# Fitting a nanobody to a Verrucomicrobiota protein

A tyrosine on a helix, with a phenylalanine one turn away and acidic residues just beyond, marks this site on an unannotated Verrucomicrobiota protein.

Target sequence, possibly a single domain: MSYSLVFTRLEIPADDELALRWVKNKFQAHYDDERAPHSIFQRLHDALVDRFPCLSTLPEHERDDAVWVDGPLINNFSHDLAIVAFHFTRVEDVMPFVVETALKVGCTVFDLQGMNVYRPKHDSRN

Starting nanobody: QVQLQESGGGLVQPGGSLRLSCTASESIDSFQLVGWYRQISGKERELVARIRITTGSTDYSDSVKGRFTITRDNTKNTVYLQMNSLKRGDTAVYYCNAVLFRDNSVQHIWGQGTQVTVSS

The predicted pose of the binder on its target:
Amino acid sequence: MSYSLVFTRLEIPADDELALRWVKNKFQAHYDDERAPHSIFQRLHDALVDRFPCLSTLPEHERDDAVWVDGPLINNFSHDLAIVAFHFTRVEDVMPFVVETALKVGCTVFDLQGMNVYRPKHDSRN
Amino acid sequence: QVQLQESGGGLVQPGGSLRLSCTASESIDSFQLVGWYRQISGKERELVARIRITTGSTDYSDSVKGRFTITRDNTKNTVYLQMNSLKRGDTAVYYCNAVLFRDNSVQHIWGQGTQVTVSS
């Protein structure tokens, strides 16, 4: 079982319920998008794997410590959206870092399983 | 609960061919992506090939382009990986993966993995 978070660089509805519905309508376009990730998502990716590395950067005996359910993580990043999924047993130590990191680079975070929207503290016109 | 059943792995000589199958327990029409990943000993699980169910477009890793082909048969709820011109470096456990949105979550469904060993 995994826990997933969705990130966007796009403007979203100000109302959280509308924003959650909005992002659900974006999944097909996200998976169909063949463009390279936007630079904001490349920065997000690099920060995430710096803290929680992909399996290939760990010593052989530490591979069971991987947090991400698939890899390379960048393969789930498109131009307008990014998605990560991590092991459900790791929510308490992984999720706070992931949310904080995404907000720092200016991404909105959707937690559909928890019905939460986290918005960056940038200019309100973002 | 969605299950993926893999088959077709085994021992093969360099230059040989294998065809992997991944059959889903329900219609694949509801999935976003189906793909094959592999884990070479000592490496991160990596994408080998994937197909976008809506468009039919495919992605391949550079290391398998021109040698491997992913196809789908929606009538059998099955995705195939045809592996030709196999090399020793293709030795890995191969996993089928499906991505779908259900119950307010993006879900990754994994098969159990099937061993492919390329050895002379």
């Amino acid at each position: 079982m995994s826990y997933s978070l969705v990130f966007t660089r796009l403007e979203i509805p100000a109302d959280d319920e509308l924003a959650l519905r909005w992002v659900k309508n974006k999944f097909q376009a996200h998976y169909d998008d063949e463009r390279a990730p936007h630079s904001i998502f490349q920065r997000l990716h690099d920060a995430l794997v710096d803290r929680f590395p992909c399996l290939s950067t760990l010593p052989e005996h530490e591979r069971d410590d991987a947090v991400w359910v698939d890899g390379p993580l960048i393969n789930n990043f498109s131009h307008d959206l990014a998605i990560v999924a991590f092991h459900f047993t790791r929510v308490e130590d992984v999720m706070p870092f992931v949310v904080e990191t995404a907000l720092k680079v200016g991404c909105t975070v959707f937690d559909l399983q928890g019905m939460n929207v986290y918005r960056p503290k940038h200019d309100s016109r973002n | 609960q969605v299950q993926l059943q893999e088959s077709g792995g085994g021992l093969v000589q360099p230059g040989g061919s294998l065809r992997l199958s991944c059959t889903a327990s329900e219609s694949i029409d509801s999935f976003q992506l189906v793909g094959w990943y592999r884990q070479i000993s000592g490496k991160e699980r990596e994408l080998v090939a994937r197909i976008r169910i809506t468009t039919g477009s495919t992605d391949y890793s550079d290391s398998v382009k021109g040698r491997f082909t992913i196809t789908r048969d929606n009538t059998k709820n099955t995705v195939y990986l045809q592996m030709n011109s196999l090399k020793r470096g293709d030795t890995a456990v191969y996993y089928c993966n499906a991505v779908l949105f259900r119950d307010n979550s993006v879900q990754h469904i994994w098969g159990q993995g099937t061993q492919v060993t390329v050895s002379s």

That tyrosine is target Y31, initially touched by binder Q32 and L33 in CDR1, R52 in CDR2 and V99 in CDR3. Numbering is sequential along each chain, and residues belong to the binder unless marked as the target's. All structures and effects on binding are computed, not measured. The starting nanobody is the first running best, and swaps carry forward only when their candidate takes over.

## Q32E, S57T, N104D

Problem: Would Q32E, S57T and N104D hurt how this binder sticks to the target?

Solution: Yes, they are predicted to hurt badly. Originally, Q32 rests against target Y31, S57 grazes target E34, and N104 hydrogen-bonds to target K24. The candidate has no reliable placement. Adding acids near an already acidic surface may be responsible.

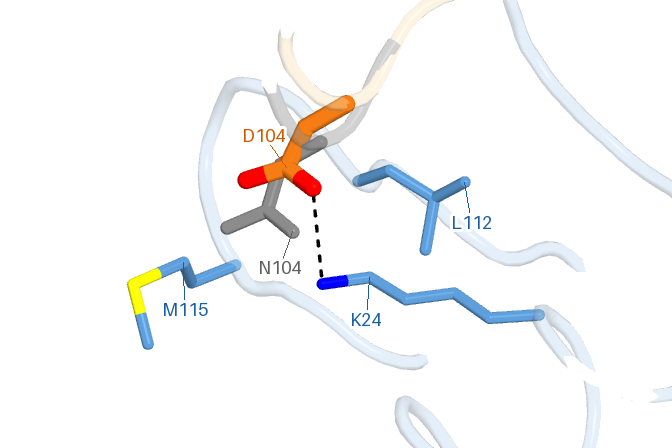
N104D is shown near target K24, L112 and M115, with the old side chain gray, the new one orange and target residues blue. Dashes in these pictures mark polar contacts in a single prediction; a bond that most other predictions lack is treated as absent in the text.

## Q32F, L33V, H108F

Problem: Suppose Q32F, L33V and H108F are introduced. What happens to binding?

Solution: It is predicted to improve greatly, making this the running best. F32 extends the old contact with target Y31 to target F27 and Q28, while V33 stays against that tyrosine. F108 keeps histidine's contacts with target V69 and D70 and adds target N76, I83 and A85. Both rings plausibly bury more nonpolar surface, though no swap is tested alone.

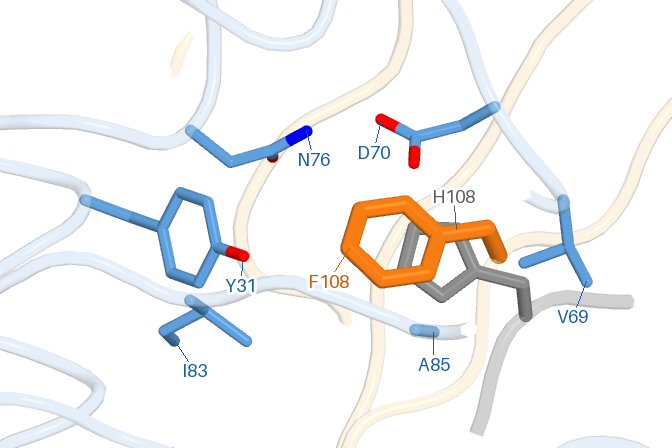
H108F is shown among target Y31, V69, D70, N76, I83 and A85.

## T54S, F101Y, S105N

Problem: If T54S, F101Y and S105N are the only differences from the running best, does binding remain the same?

Solution: Yes, predicted binding is about the same, so the running best stands. S54 keeps the hydrogen bond to target Q28 and also bonds to target D32. Y101 covers target K24, F27 and L112 just as phenylalanine does. N105 gains hydrogen bonds to target S2 and S4, but N104 loses target K24 and L112, perhaps cancelling the gains.

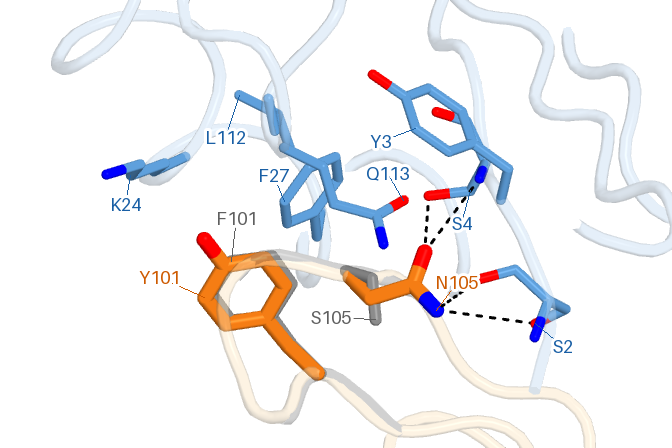
S105N and F101Y appear with target S2, S4, K24, F27, L112 and Q113.

## I53T, T54S, F101Y, S105N

Problem: Is I53T, together with T54S, F101Y and S105N, likely to strengthen binding?

Solution: Yes, a gain is predicted, and all four swaps carry forward. The repeated swaps trade contacts as before, so I53T is what separates this candidate from the previous one. Isoleucine there has no stable partner and threonine only brushes target Q28, so the contacts do not explain the gain.

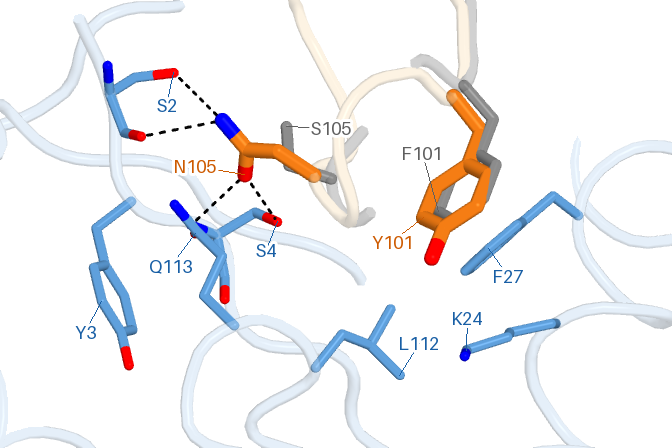
S105N and F101Y are drawn beside target S2, S4, K24, F27, L112 and Q113.

## F32Q, R52K, T53I, S57T

Problem: Would F32Q, R52K, T53I and S57T hurt the binder's hold?

Solution: Yes, a large loss is predicted. In the running best, F32 covers target F27, Q28 and Y31, R52 forms a salt bridge with target E34, and S57 hydrogen-bonds to that same glutamate. No dependable complex emerges for the candidate. It undoes swaps from both earlier gains, and lysine, though positive, may not reproduce arginine's hydrogen bonding.

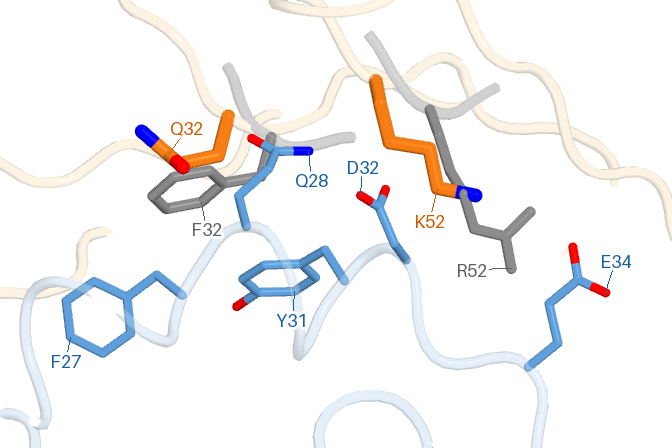
R52K and F32Q appear with target F27, Q28, Y31, D32 and E34.

## F32T, V99L, V106H, F108L

Problem: Suppose the binder receives F32T, V99L, V106H and F108L. How does binding respond?

Solution: It is expected to weaken sharply. The swaps remove the rings at 32 and 108, enlarge V99 beside target Y31, and put a polar histidine where V106 meets target F27 and I83. Poorer hydrophobic packing is a reasonable guess, but the new arrangement is too uncertain to read.

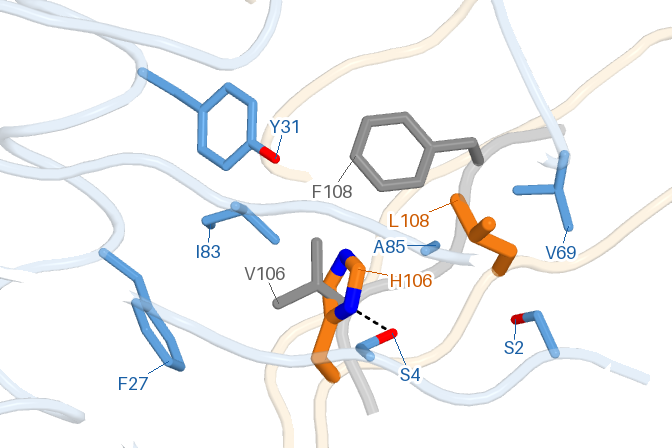
V106H and F108L are shown near target S4, F27, Y31, V69, I83 and A85.

## T55N, S57R, N97K, V99W

Problem: With only T55N, S57R, N97K and V99W changed, does binding stay the same?

Solution: No, computed binding drops steeply. Beforehand, T55 and N97 skim target D32 and D70 respectively, S57 bonds to target E34, and V99 touches target Y31. Positive charges might seem suited to those acids, yet the candidate cannot be placed with confidence. Tryptophan may be too bulky for valine's space.

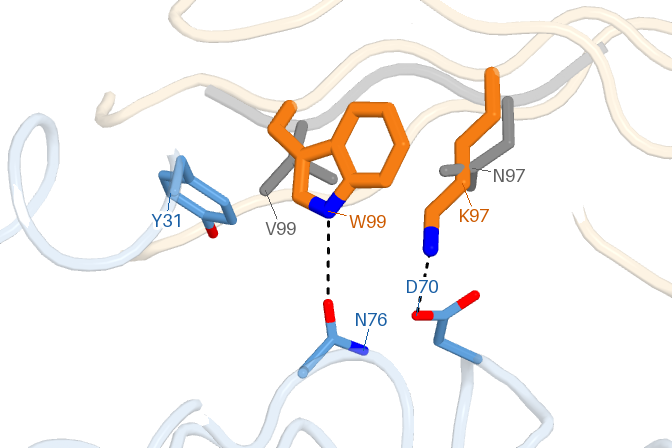
V99W and N97K are drawn with target Y31, D70 and N76.

## R52E, T53H, T55L, V99A

Problem: Are R52E, T53H, T55L and V99A likely to strengthen binding?

Solution: No, they are predicted to weaken it greatly. E52 still touches target D32 but loses arginine's salt bridge to target E34 and its bond to the target Y31 backbone. H53 and L55 have little or no contact, and A99 stays against the tyrosine. Charge reversal beside the acids probably outweighs new hydrogen bonds elsewhere, to target N75 and D70.

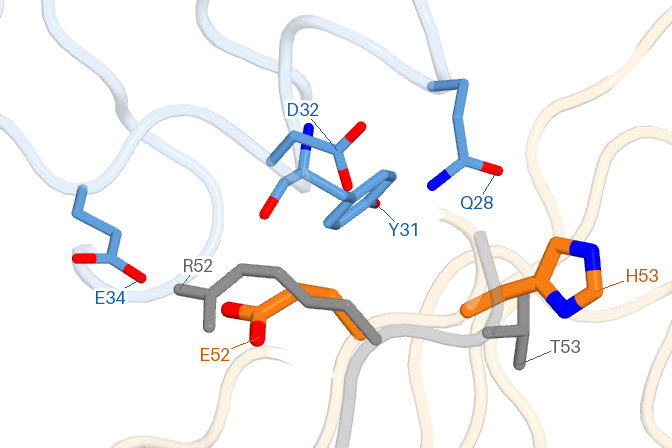
R52E and T53H appear beside target Q28, Y31, D32 and E34.

## N104Y, V106L, F108Y

Problem: Would N104Y, V106L and F108Y hurt how the binder sticks?

Solution: No, they are predicted to help, and this becomes the running best. Y108 exchanges phenylalanine's packing for a hydrogen bond to target Y31. L106 keeps target F27 and I83 but loses the backbone bond to target S4, while Y104 leaves target Q113 and grazes target L112. The binder shifts, bringing framework Y37 against target D70 and E44 against target C54 at the cost of other framework contacts. Either the hydroxyl at 108 or the new seating could contribute.

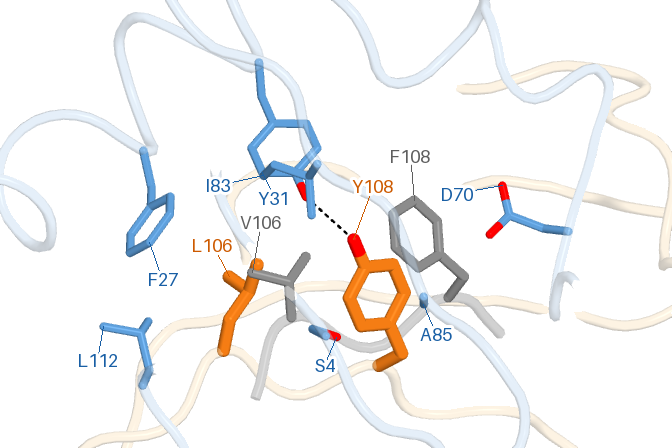
F108Y and V106L are shown with target S4, F27, Y31, D70 and I83.

## F32L, S57R, Y101M, L106F

Problem: Suppose F32L, S57R, Y101M and L106F are made. What becomes of binding?

Solution: It is predicted to fall a long way. F32, Y101 and L106 all meet target F27 in the running best, while S57 bonds to target E34. Reshaping so much around one ring may spoil the fit, although there is no trustworthy structure to show it.

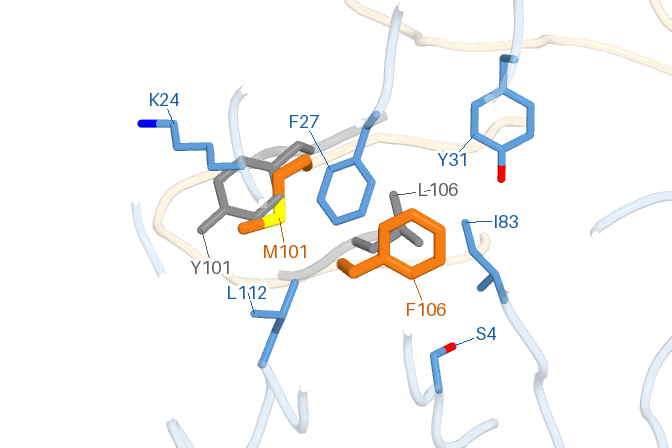
L106F and Y101M are drawn near target K24, F27, Y31, I83 and L112.

## R52I, S54T, Y101W

Problem: If R52I, S54T and Y101W are the only changes, is binding preserved?

Solution: No, modelled binding decreases greatly. I52 touches target Y31 but gives up the bond to its backbone and the contacts with target D32 and E34. T54 loses its bond to target D32, and Y108 its bond to target Y31. W101 keeps target K24 and F27 and adds target L112, apparently too little to repay the polar losses.

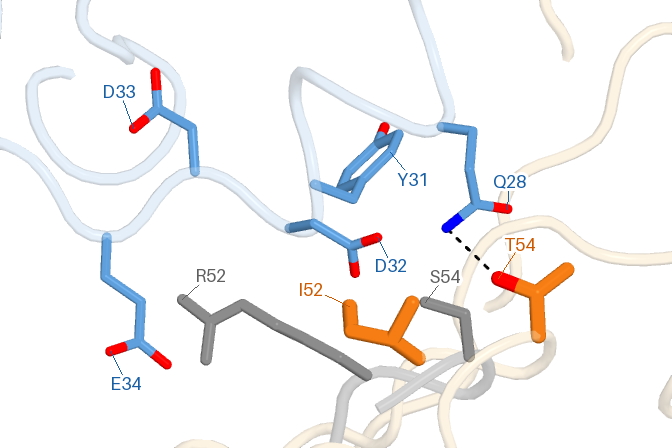
R52I and S54T appear with target Q28, Y31, D32, D33 and E34.

## R52Q, T55N, V99Y

Problem: Are R52Q, T55N and V99Y likely to tighten binding?

Solution: No, much weaker binding is expected. R52 and V99 both contact target Y31 beforehand, and T55 lightly touches target D32. The new contacts are unresolved, but glutamine removes a positive charge beside the acids, and a large ring at 99 may crowd the target's tyrosine.

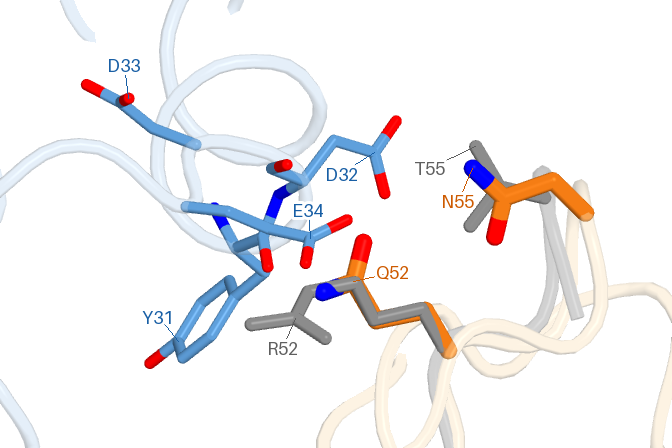
R52Q and T55N are laid onto the earlier design's pose, near target Y31, D32, D33 and E34.

## F32L, R50K, N105A

Problem: Would F32L, R50K and N105A loosen the binder's grip?

Solution: Yes, severely, according to the prediction. In the running best, F32 lies along the target helix, R50 bonds to the backbone of target N75, and N105 touches target Q113. Each replacement is smaller and may fall short of its partner, but without a credible binding geometry the cause stays open.

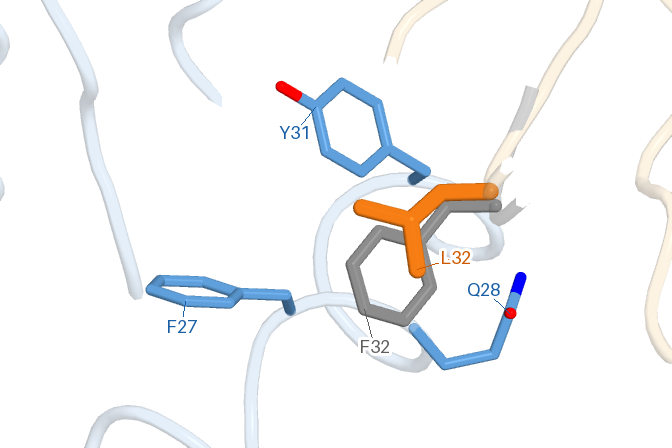
F32L is shown beside target F27, Q28 and Y31.

## V33L, Y104V, N105S

Problem: Suppose V33L, Y104V and N105S are introduced. What does binding do?

Solution: It is predicted to weaken. L33 still touches target Y31, position 104 remains peripheral, and S105 lets go of target Q113. Elsewhere, L47 loses target N75, and Y108 loses its bond to target Y31, which L106 now touches. The larger leucine at 33 may disturb the arrangement around that tyrosine.

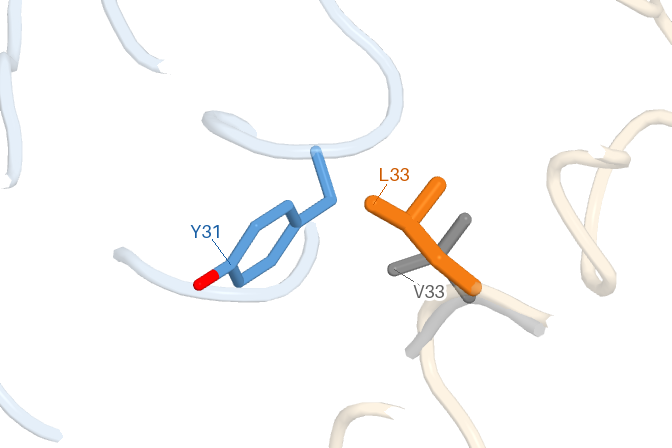
V33L is drawn with target Y31.

## F32W, Y104F, L106T

Problem: If only F32W, Y104F and L106T differ from the running best, does binding hold steady?

Solution: No, a large decrease is predicted. Y104 has little contact to lose, whereas F32 fits against the target helix and L106 against target F27 and I83. The candidate settles into no convincing position. Tryptophan may be oversized at 32, and threonine too polar at 106.

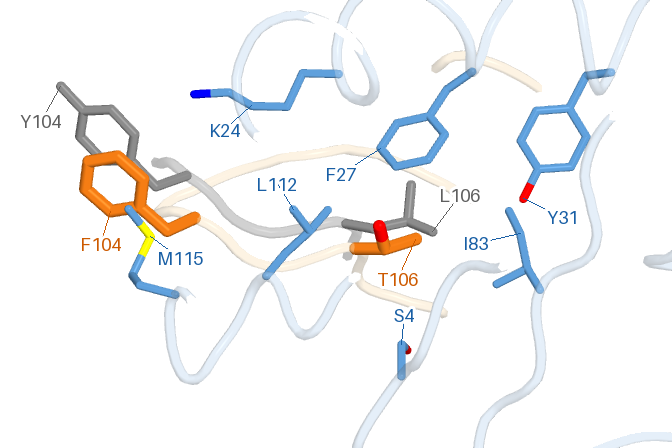
L106T and Y104F appear near target K24, F27, I83, L112 and M115.

## What this target wants

The overall best is the candidate that adds N104Y, V106L and F108Y, predicted to bind far better than the start. Altogether it carries Q32F, L33V, I53T, T54S, F101Y, N104Y, S105N, V106L and H108Y.

Final sequence: QVQLQESGGGLVQPGGSLRLSCTASESIDSFFVVGWYRQISGKERELVARIRTSTGSTDYSDSVKGRFTITRDNTKNTVYLQMNSLKRGDTAVYYCNAVLYRDYNLQYIWGQGTQVTVSS

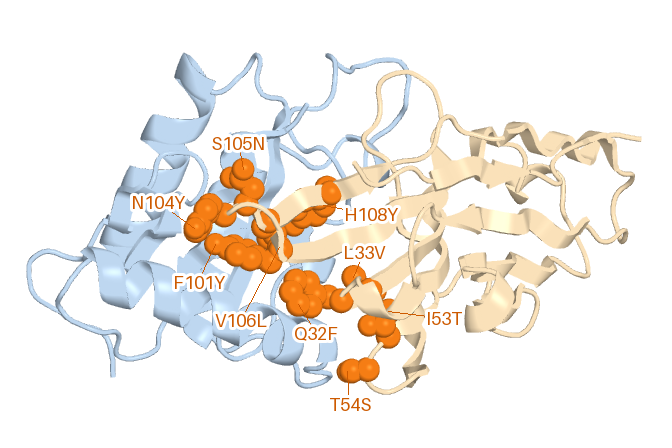
The whole final complex shows the target in pale blue and the binder in pale orange, with side chains that differ from the start as orange spheres.

The predictions favor a close, largely hydrophobic fit around target F27 and Y31: phenylalanine at 32, compact valines at 33 and 99, an aromatic at 101, an aliphatic at 106 and a hydrogen-bonding tyrosine at 108. Toward target Q28, D32 and E34, they favor arginine at 52 with small hydroxyl-bearing residues at 53, 54 and 57. Framework Y37, E44, R45, L47 and W110 extend the interface along target V69 to G71.

Candidates fare poorly in the predictions when they replace R52 or F32, resize V99 or make 106 polar. Those swaps always come with others, so they are patterns to avoid rather than individually proven causes.